Side-chain replacements in an antibody Fv modeled against a bacterial ABM domain-containing protein

The starting design was an antibody Fv, made of VH and VL chains, set against the helices and loops of a bacterial ABM domain-containing protein.

Target: MKTVVVRYQVKPEAASQNEELIRQVFVQLERERPAGLHYQVFRLQDGLGFLHVASSRGDGPQANPLTTLDAFRNFVANIKERCTEPPQTTLVQLIGKYDGLG

Starting design: VH: EVQLVESGGGLVQPGGSLRLSCAASGLPNYFVIESWVRQAPGKGLEWVSVFWFASPTKNADSVKGRFTISRDNSKNTLYLQMNSLRAEDTAVYYCARDDLFDFRDVWGQGTTVTVSS VL: DIQMTQSPSSLSASVGDRVTITCRASQSKYTDRNWYQQKPGKAPKLLIYAASNRYSGVPSRFSGSGSGTDFTLTISSLQPEDFAIYYCQEIDFRNLKITFGPGTKVDIK

Computed backbone of the complex, before any changes:
């Protein structure tokens, strides 16, 4: 299992669009329910920052299920134009998980 | 640092086949677009084929049905299988990698394919 | 099919000149618009991405601008190492296509 954390900031005029594009990704995920993916996206309190946390089962450089979604392609389209600078991408290892909210 | 090295070019007769390879160094990354771009002698850049996040591939109309892009993840290597080669396929073939989440753009130095009787 | 256009096809300029190259993309939505420099015998190098952002390591004399389908590359003070062919590029994420403009050759006068 690989987990990636991506953090970026968007231009103020792009923030609502960026969030809406991401919401459409989750609409598609809820409809199609692909296996082998955990995916969370947070909009930071400043309204401009975004944090993506994605985990997939691929052992090699396989595409995760997000790359097959039309909504994800729409989200990544023009992402370079929406960002103020290149995102920071970090490969991370899950150390612990607790789901007490249900 | 990622480097791309193409290989597999050469002289081939019309109707023949070649397989080009593009070996990537450095750490594997899943959020990339990988492509083949060719340049005929004295001509501009022409996109040939693209591999989108290990999803279904897309070929340019000029090579549709003849070329197939693929990837061997264990070797971090991109391939272009070229069948039914024609004189107009003569070009330098570059591989290129566009990293969508750190915005790096990397090109190989190219491999030459010559299709001639 | 809508082709990218790029003008001029060639130009001659002196060191220190301001140079402007223009490109028209087929569409403005779901696309990235890039500029590449290519010297003889070398692979293309990215100069500008997303129409206006300088790629890492690119000198500040290179700038990009544009809105909608039209975008430009400007070299504010041409240097000897800038004599090359310049290509615009469109990446269409909706149709999964990559298109290059026909190129602009910048020669020394």
């Amino acid at each position: 299992m690989k987990t990636v954390v991506v953090r970026y900031q968007v231009k103020p005029e792009a923030a609502s669009q960026n969030e809406e594009l991401i919401r459409q990704v989750f609409v598609q995920l809820e409809r199609e329910r692909p296996a082998g993916l955990h995916y969370q996206v947070f909009r930071l309190q400043d309204g401009l920052g975004f944090l993506h946390v994605a985990s997939s089962r691929g052992d090699g450089p396989q595409a995760n299920p997000l790359t097959t979604l039309d909504a994800f392609r729409n989200f990544v389209a023009n992402i370079k134009e929406r960002c103020t600078e290149p995102p920071q991408t970090t490969l991370v290892q899950l150390i612990g998980k607790y789901d007490g909210l249900g | 640092e990622v480097q791309l090295v193409e290989s597999g070019g050469g002289l081939v007769q019309p109707g023949g086949s070649l397989r080009l390879s593009c070996a990537a160094s450095g750490l594997p990354n899943y959020f990339v677009i990988e492509s083949w771009v060719r340049q005929a002698p004295g001509k501009g850049l022409e996109w040939v084929s693209v591999f989108w996040f290990a999803s279904p591939t897309k070929n340019a109309d000029s090579v549709k049905g003849r070329f197939t892009i693929s990837r061997d993840n264990s070797k971090n290597t991109l391939y272009l299988q070229m069948n039914s080669l024609r004189a107009e396929d003569t070009a330098v073939y570059y591989c290129a990698r566009d990293d969508l989440f750190d915005f790096r753009d990397v090109w190989g130095q190219g491999t030459t394919v010559t299709v001639s009787s | 099919d809508i082709q990218m256009t790029q003008s001029p096809s060639s130009l001659s300029a002196s060191v220190g000149d301001r140079v402007t190259i223009t490109c028209r993309a087929s569409q403005s939505k779901y696309t990235d618009r890039n500029w590449y420099q290519q010297k003889p015998g070398k692979a293309p190098k990215l100069l500008i991405y997303a129409a206006s952002n300088r790629y890492s390591g690119v000198p500040s004399r290179f700038s990009g601008s544009g809105s909608g389908t039209d975008f430009t590359l400007t070299i504010s003070s041409l240097q000897p190492e800038d004599f090359a062919i310049y290509y615009c590029q469109e990446i269409d994420f909706r149709n999964l296509k990559i298109t290059f403009g026909p190129g602009t050759k910048v020669d020394i006068k």

Numbering is sequential along each chain rather than by an antibody scheme. Binder residues are marked VH or VL, and unmarked residues are the target's. All complexes were modeled, and every binding outcome is a prediction rather than a measurement.

In CDR-H3, VH F101 and VH F103 lay against a largely nonpolar surface including V76, I79, P86 and P87, while VH D98 formed a salt bridge with K80. CDR-H1 and CDR-H2 reached K2, P61, N64 and T67, and VL covered N74, A77, N78, K80 and E81.

Round 1. The replacements were VH N29T/P56Y and VL Y30Q/T31L. VL Y30 had packed against N74, and both VL residues had hydrogen-bonded to N78 through their backbones. VH N29 had grazed P61, and VH P56 had no steady partner. The variant scored below the starting design. VH Y56 gained hydrogen bonds to T68 and D70, but losing the N74 packing and the bond from VL 31 may have outweighed them.

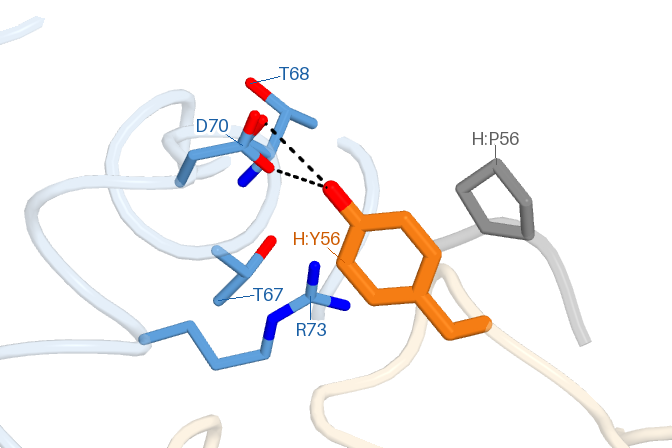
VH P56Y near T67, T68, D70 and R73, with the old side chain gray, the new one orange and target residues blue. Here and below, any dashes link polar atoms that lie close in one sampled model; the discussion ignores those that don't recur across predictions.

Round 2. VH Y30L/D98W/D102L and VL K29H altered the tyrosine lying on K2, G60 and P61, the aspartate paired with K80, and two marginal contacts. The model judged this variant far less likely to bind and could not place it reliably. Removing the charge opposite K80 was a plausible but unisolated cause.

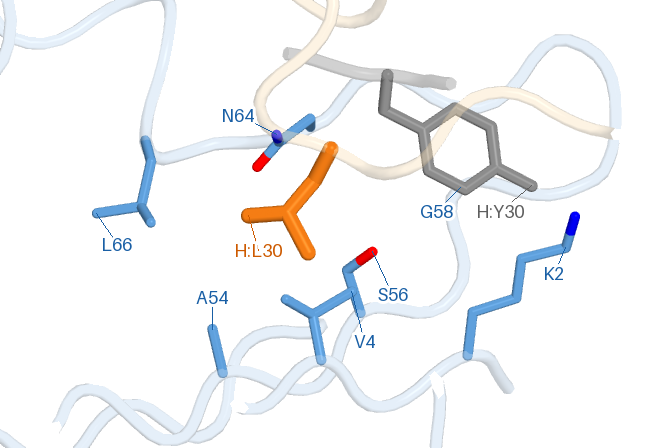
VH Y30L near K2, N64 and L66.

Round 3. VH Y30V/F31L/F53L/S55A shrank side chains that had touched K2, G60, P61, N64 and T67. The score was essentially level with the start, which remained the current lead. VH V30 kept only P61, while VH L31 reached F72 and VH A55 reached R73. Gains and losses may have canceled, suggesting that these aromatic rings were dispensable.

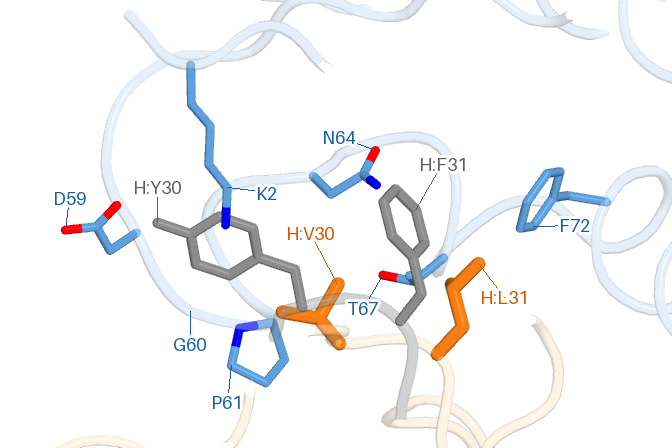
VH Y30V/F31L near K2, P61, N64 and F72.

Round 4. VH S55L/F103Y was combined with VL Y30F. VH S55 had brushed T67, VH F103 had packed on I79, K80, C83, P86 and P87, and VL Y30 had contacted N74 and N78. A weaker binder was expected. VH L55 packed more widely, but VH Y103 lost I79 and C83, and VL F30 lost the N78 bond. The added hydroxyl at VH 103 may have fitted poorly on a mostly nonpolar surface.

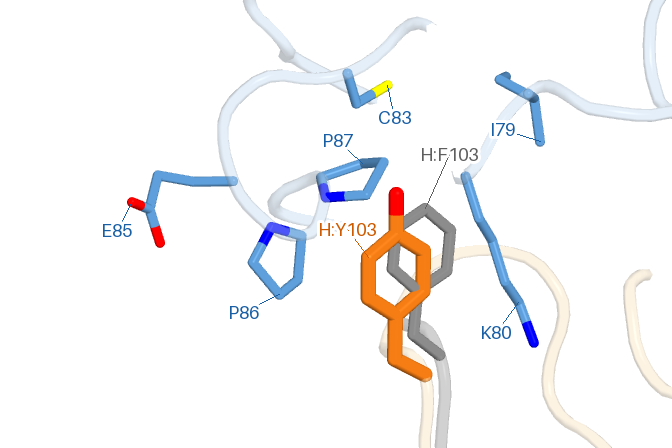
VH F103Y near I79, K80, C83, P86 and P87.

Round 5. VH Y30E/F53L/S55N changed the tyrosine beside K2, G60 and P61 and the two residues near T67. This variant scored above the start and became the current lead. VH E30 formed a salt bridge with K2 and a hydrogen bond with N64, VH L53 bonded to T67 through its backbone, and VH N55 only grazed T68. Because VH F53L had also appeared in the neutral round 3, the glutamate's fit to its polar neighbors was the likelier explanation.

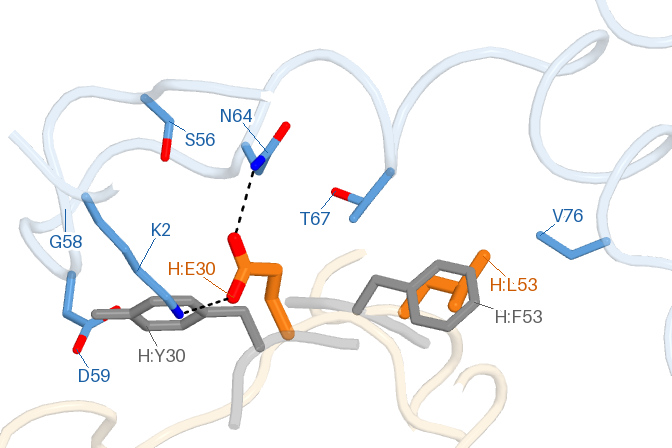
VH Y30E/F53L near K2, N64 and T67.

Round 6. The replacements were VH A54S/P56S/L100I and VL T31S. VH A54 had no steady contact, VH P56 had skimmed R73, VH L100 had packed on V76, and VL T31 had bonded to N78. By the model, binding became more likely, and all four were carried forward. VH I100 and VL S31 kept their predecessors' contacts, and neither VH serine engaged the target. VH N55 gained T67 while VH F101 lost a bond to T89, so the contacts offered no clear explanation.

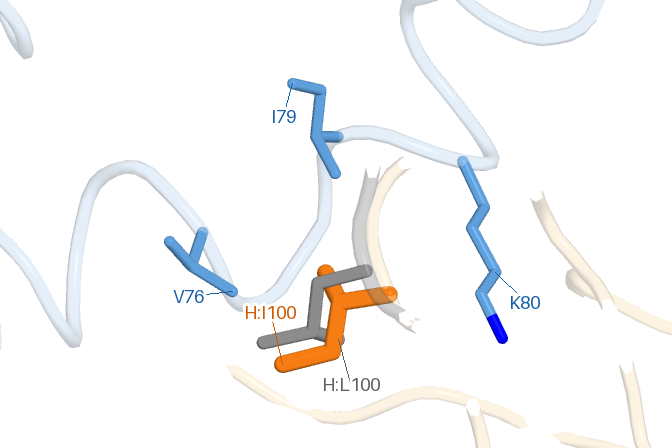
VH L100I near V76, I79 and K80.

Round 7. VH E30V/D105Y and VL K29I replaced the partner of K2 and N64, an aspartate without steady contacts, and a lysine grazing N78. The result scored below the current lead. VH Y105 engaged K80, but VH V30 touched only P61. Valine cannot form the glutamate's salt bridge or side-chain hydrogen bond, which probably accounted for the decline.

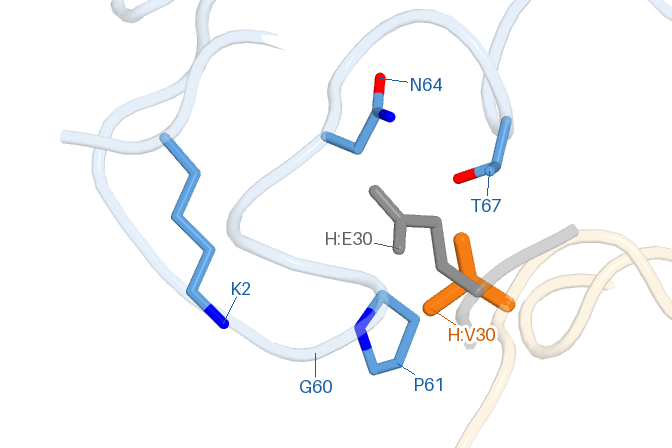
VH E30V near K2, P61 and N64.

Round 8. VH F101Y/D102G was paired with VL Y49L. VH F101 had packed on F72, F75, V76 and I79, VH D102 had brushed P86 and T89, and VL Y49 had lain against K80. The variant was expected to be a much weaker binder. VL L49 kept K80, but VH Y101 shifted toward V6 and P87, retaining only I79, and VL R33 lost a salt bridge with E81. The hydroxyl, or glycine's flexibility, may have unsettled CDR-H3.

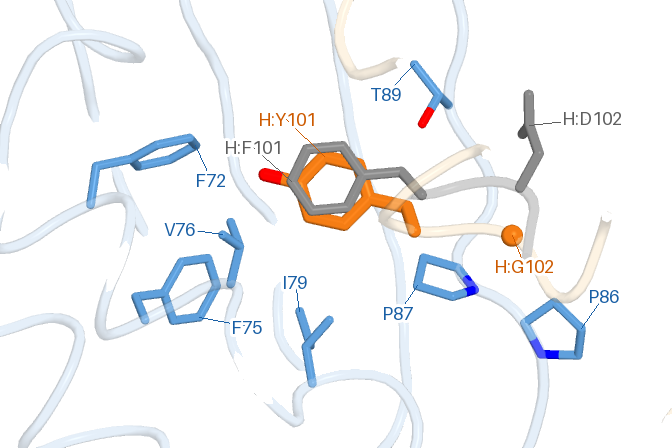
VH F101Y/D102G near F72, F75, V76, I79 and P87.

Round 9. VH F101V/F103V and VL F93W changed both CDR-H3 rings, which spanned the surface from F72 to P87, and the ring on R73, V76 and A77. Binding was less likely, by the model. VL W93 kept its packing but lost a backbone bond to R73. VH V101 reached only P87, and VH V103 only K80 and P86. Valine seemed too short to cover this surface, despite new hydrogen bonds nearby.

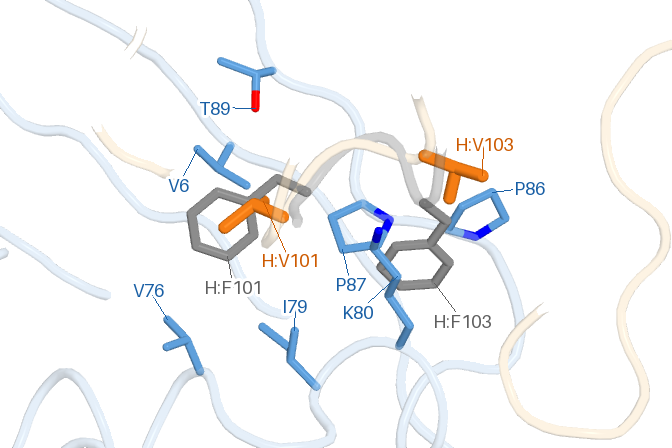
VH F101V/F103V near V76, I79, K80, P86 and P87.

Round 10. VH D98Y and VL Y30M/S31T/R33W replaced the salt-bridge partners of K80 (VH D98) and E81 (VL R33), along with residues touching N74, A77 and N78. The score fell far below the current lead's. VH Y98 still hydrogen-bonded to K80 and VL T31 to N78, but VL W33 had no steady contact and VL M30 kept only A77. Uncharged rings were probably poor substitutes for the charge pairs.

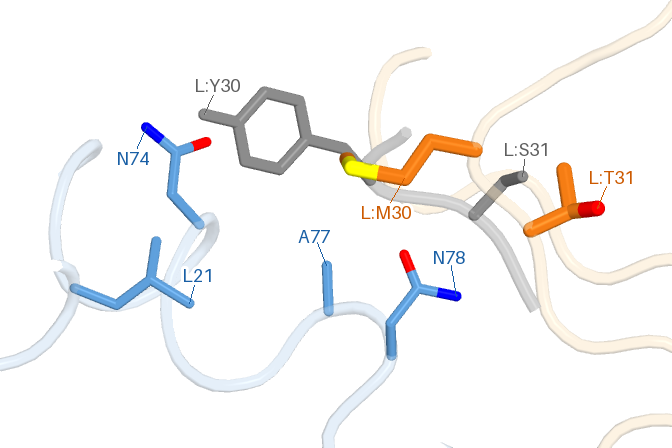
VL Y30M/S31T near N74, A77 and N78.

Round 11. VH F103Y accompanied VL D32S/R33N/Y49H. VH F103 had packed from I79 to P87, VL D32 had skimmed N78 and K80, VL R33 had paired with E81, and VL Y49 had rested on K80. Much weaker binding was predicted. VL H49 kept K80, and VH Y103 bonded to that residue's backbone but again lost I79 and C83. VL N33 did not engage E81, so lost packing and lost charge pairing may both have contributed.

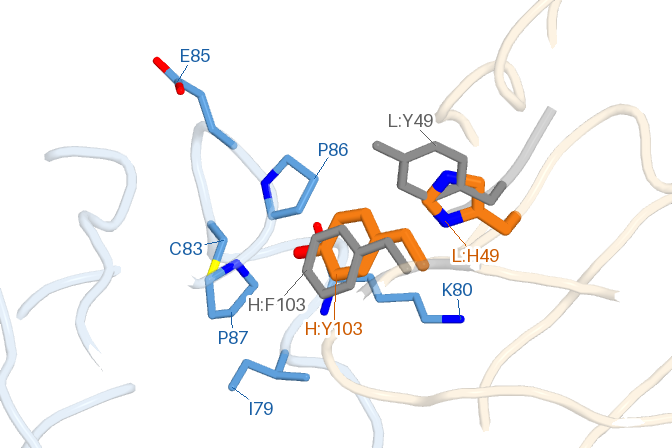
VH F103Y and VL Y49H near I79, K80, C83 and P87.

Round 12. The replacements were VH W52F/N55A/D102K/D105Y. VH N55 had packed on T67 and T68, VH D102 had grazed P86 and T89, and the other two had no steady contacts. The variant was expected to be a stronger binder and became the current lead. VH A55 kept both threonines, while VH F52 and VH K102 touched the target only lightly. VH Y105 packed against and hydrogen-bonded to K80, suiting lysine's long chain and charged tip. It may have helped, although the same replacement had not rescued round 7.

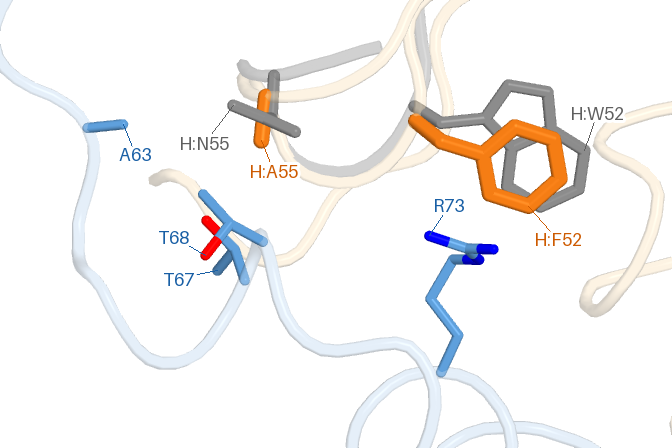
VH N55A/W52F near T67, T68 and R73.

Round 13. VH F101H/F103W and VL L96F altered residues packed on V76 and I79, on the stretch from K80 to P87, and on R73, respectively. This combination scored below the current lead. VH W103 and VL F96 preserved their contacts, whereas VH H101 left V76 and I79 for a hydrogen bond with T89. Trading hydrophobic packing for a polar contact was the likely cost.

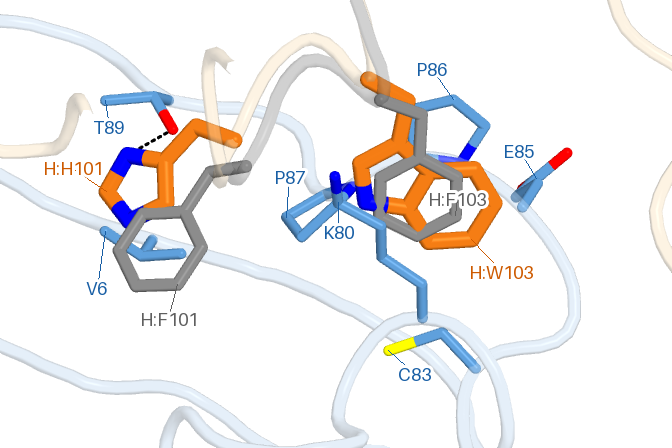
VH F103W/F101H near K80, C83, P86, P87 and T89.

Round 14. VH F31Y/L53V/D98G was combined with VL F93Y. VH F31 and VH L53 had both touched T67 and F72, VH D98 had paired with K80, and VL F93 had covered R73, V76 and A77. The model rated binding far less likely, and the complex was too uncertain to interpret. As in rounds 2 and 10, VH D98 was gone, which implicated its salt bridge without isolating it.

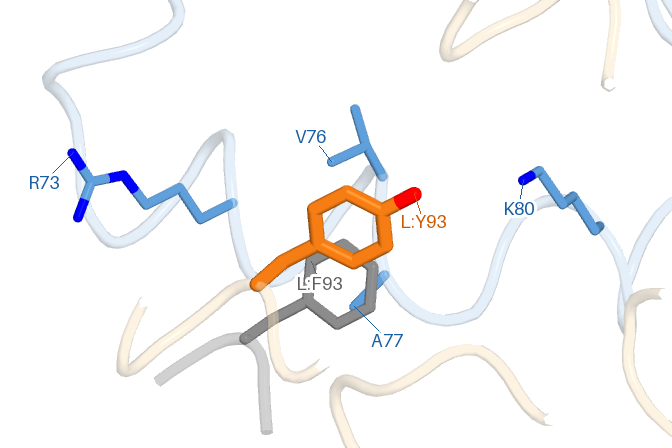
VL F93Y near R73, V76 and A77.

Round 15. VH A55S/F101T/F103T/Y105N replaced the alanine on T67 and T68 and the rings covering V76, I79, K80 and the stretch from C83 to P87. The variant scored far below the current lead. VH S55 hydrogen-bonded to T67 and VH T101 to T89, but VH T103 kept only P86 and VH N105 lost K80. Small polar side chains apparently could not make up for the aromatic packing.

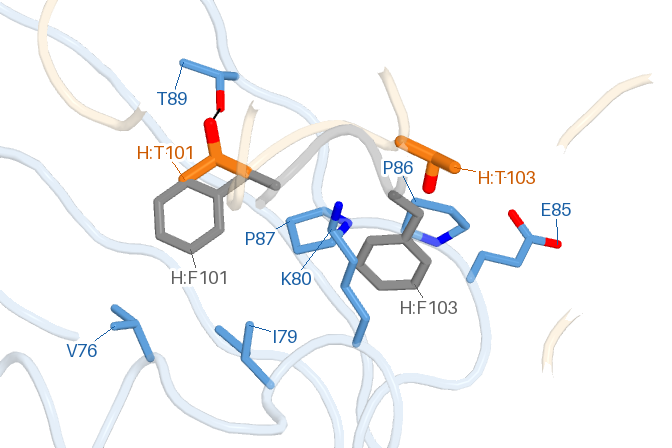
VH F103T/F101T near V76, I79, K80, P86 and T89.

The best design was that of round 12, carrying VH Y30E/W52F/F53L/A54S/S55A/P56S/L100I/D102K/D105Y and VL T31S. It was expected to be a far stronger binder than the start, and its interface was modeled with confidence.

Final design: VH: EVQLVESGGGLVQPGGSLRLSCAASGLPNEFVIESWVRQAPGKGLEWVSVFFLSASTKNADSVKGRFTISRDNSKNTLYLQMNSLRAEDTAVYYCARDDIFKFRYVWGQGTTVTVSS VL: DIQMTQSPSSLSASVGDRVTITCRASQSKYSDRNWYQQKPGKAPKLLIYAASNRYSGVPSRFSGSGSGTDFTLTISSLQPEDFAIYYCQEIDFRNLKITFGPGTKVDIK

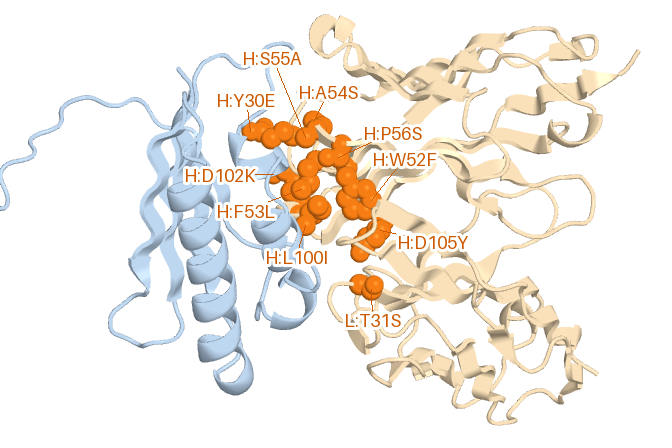
The final complex, with the target pale blue, the binder pale orange and side chains that differ from the start as orange spheres.

The predictions favored a hydrophobic center bordered by matched charges, although replacements were always made in groups and individual roles remain inferences. The center called for phenylalanine at VH 101, against V76 and I79, and at VH 103, against K80, C83, P86 and P87. VH I100 and VL F93 added nonpolar cover around V76. At the border, the model favored acidic side chains at VH 30, facing K2 and N64, and at VH 98, facing K80, with tyrosines at VH 105 and VL 49 also lying along that lysine. Leucine at VH 53 and alanine at VH 55 sufficed near T67, and the better designs kept VL Y30 on N74 and VL R33, at times a partner of E81. The predictions argued against removing these charges, against making the central rings smaller or more polar, and against giving up established packing for an extra hydrogen bond.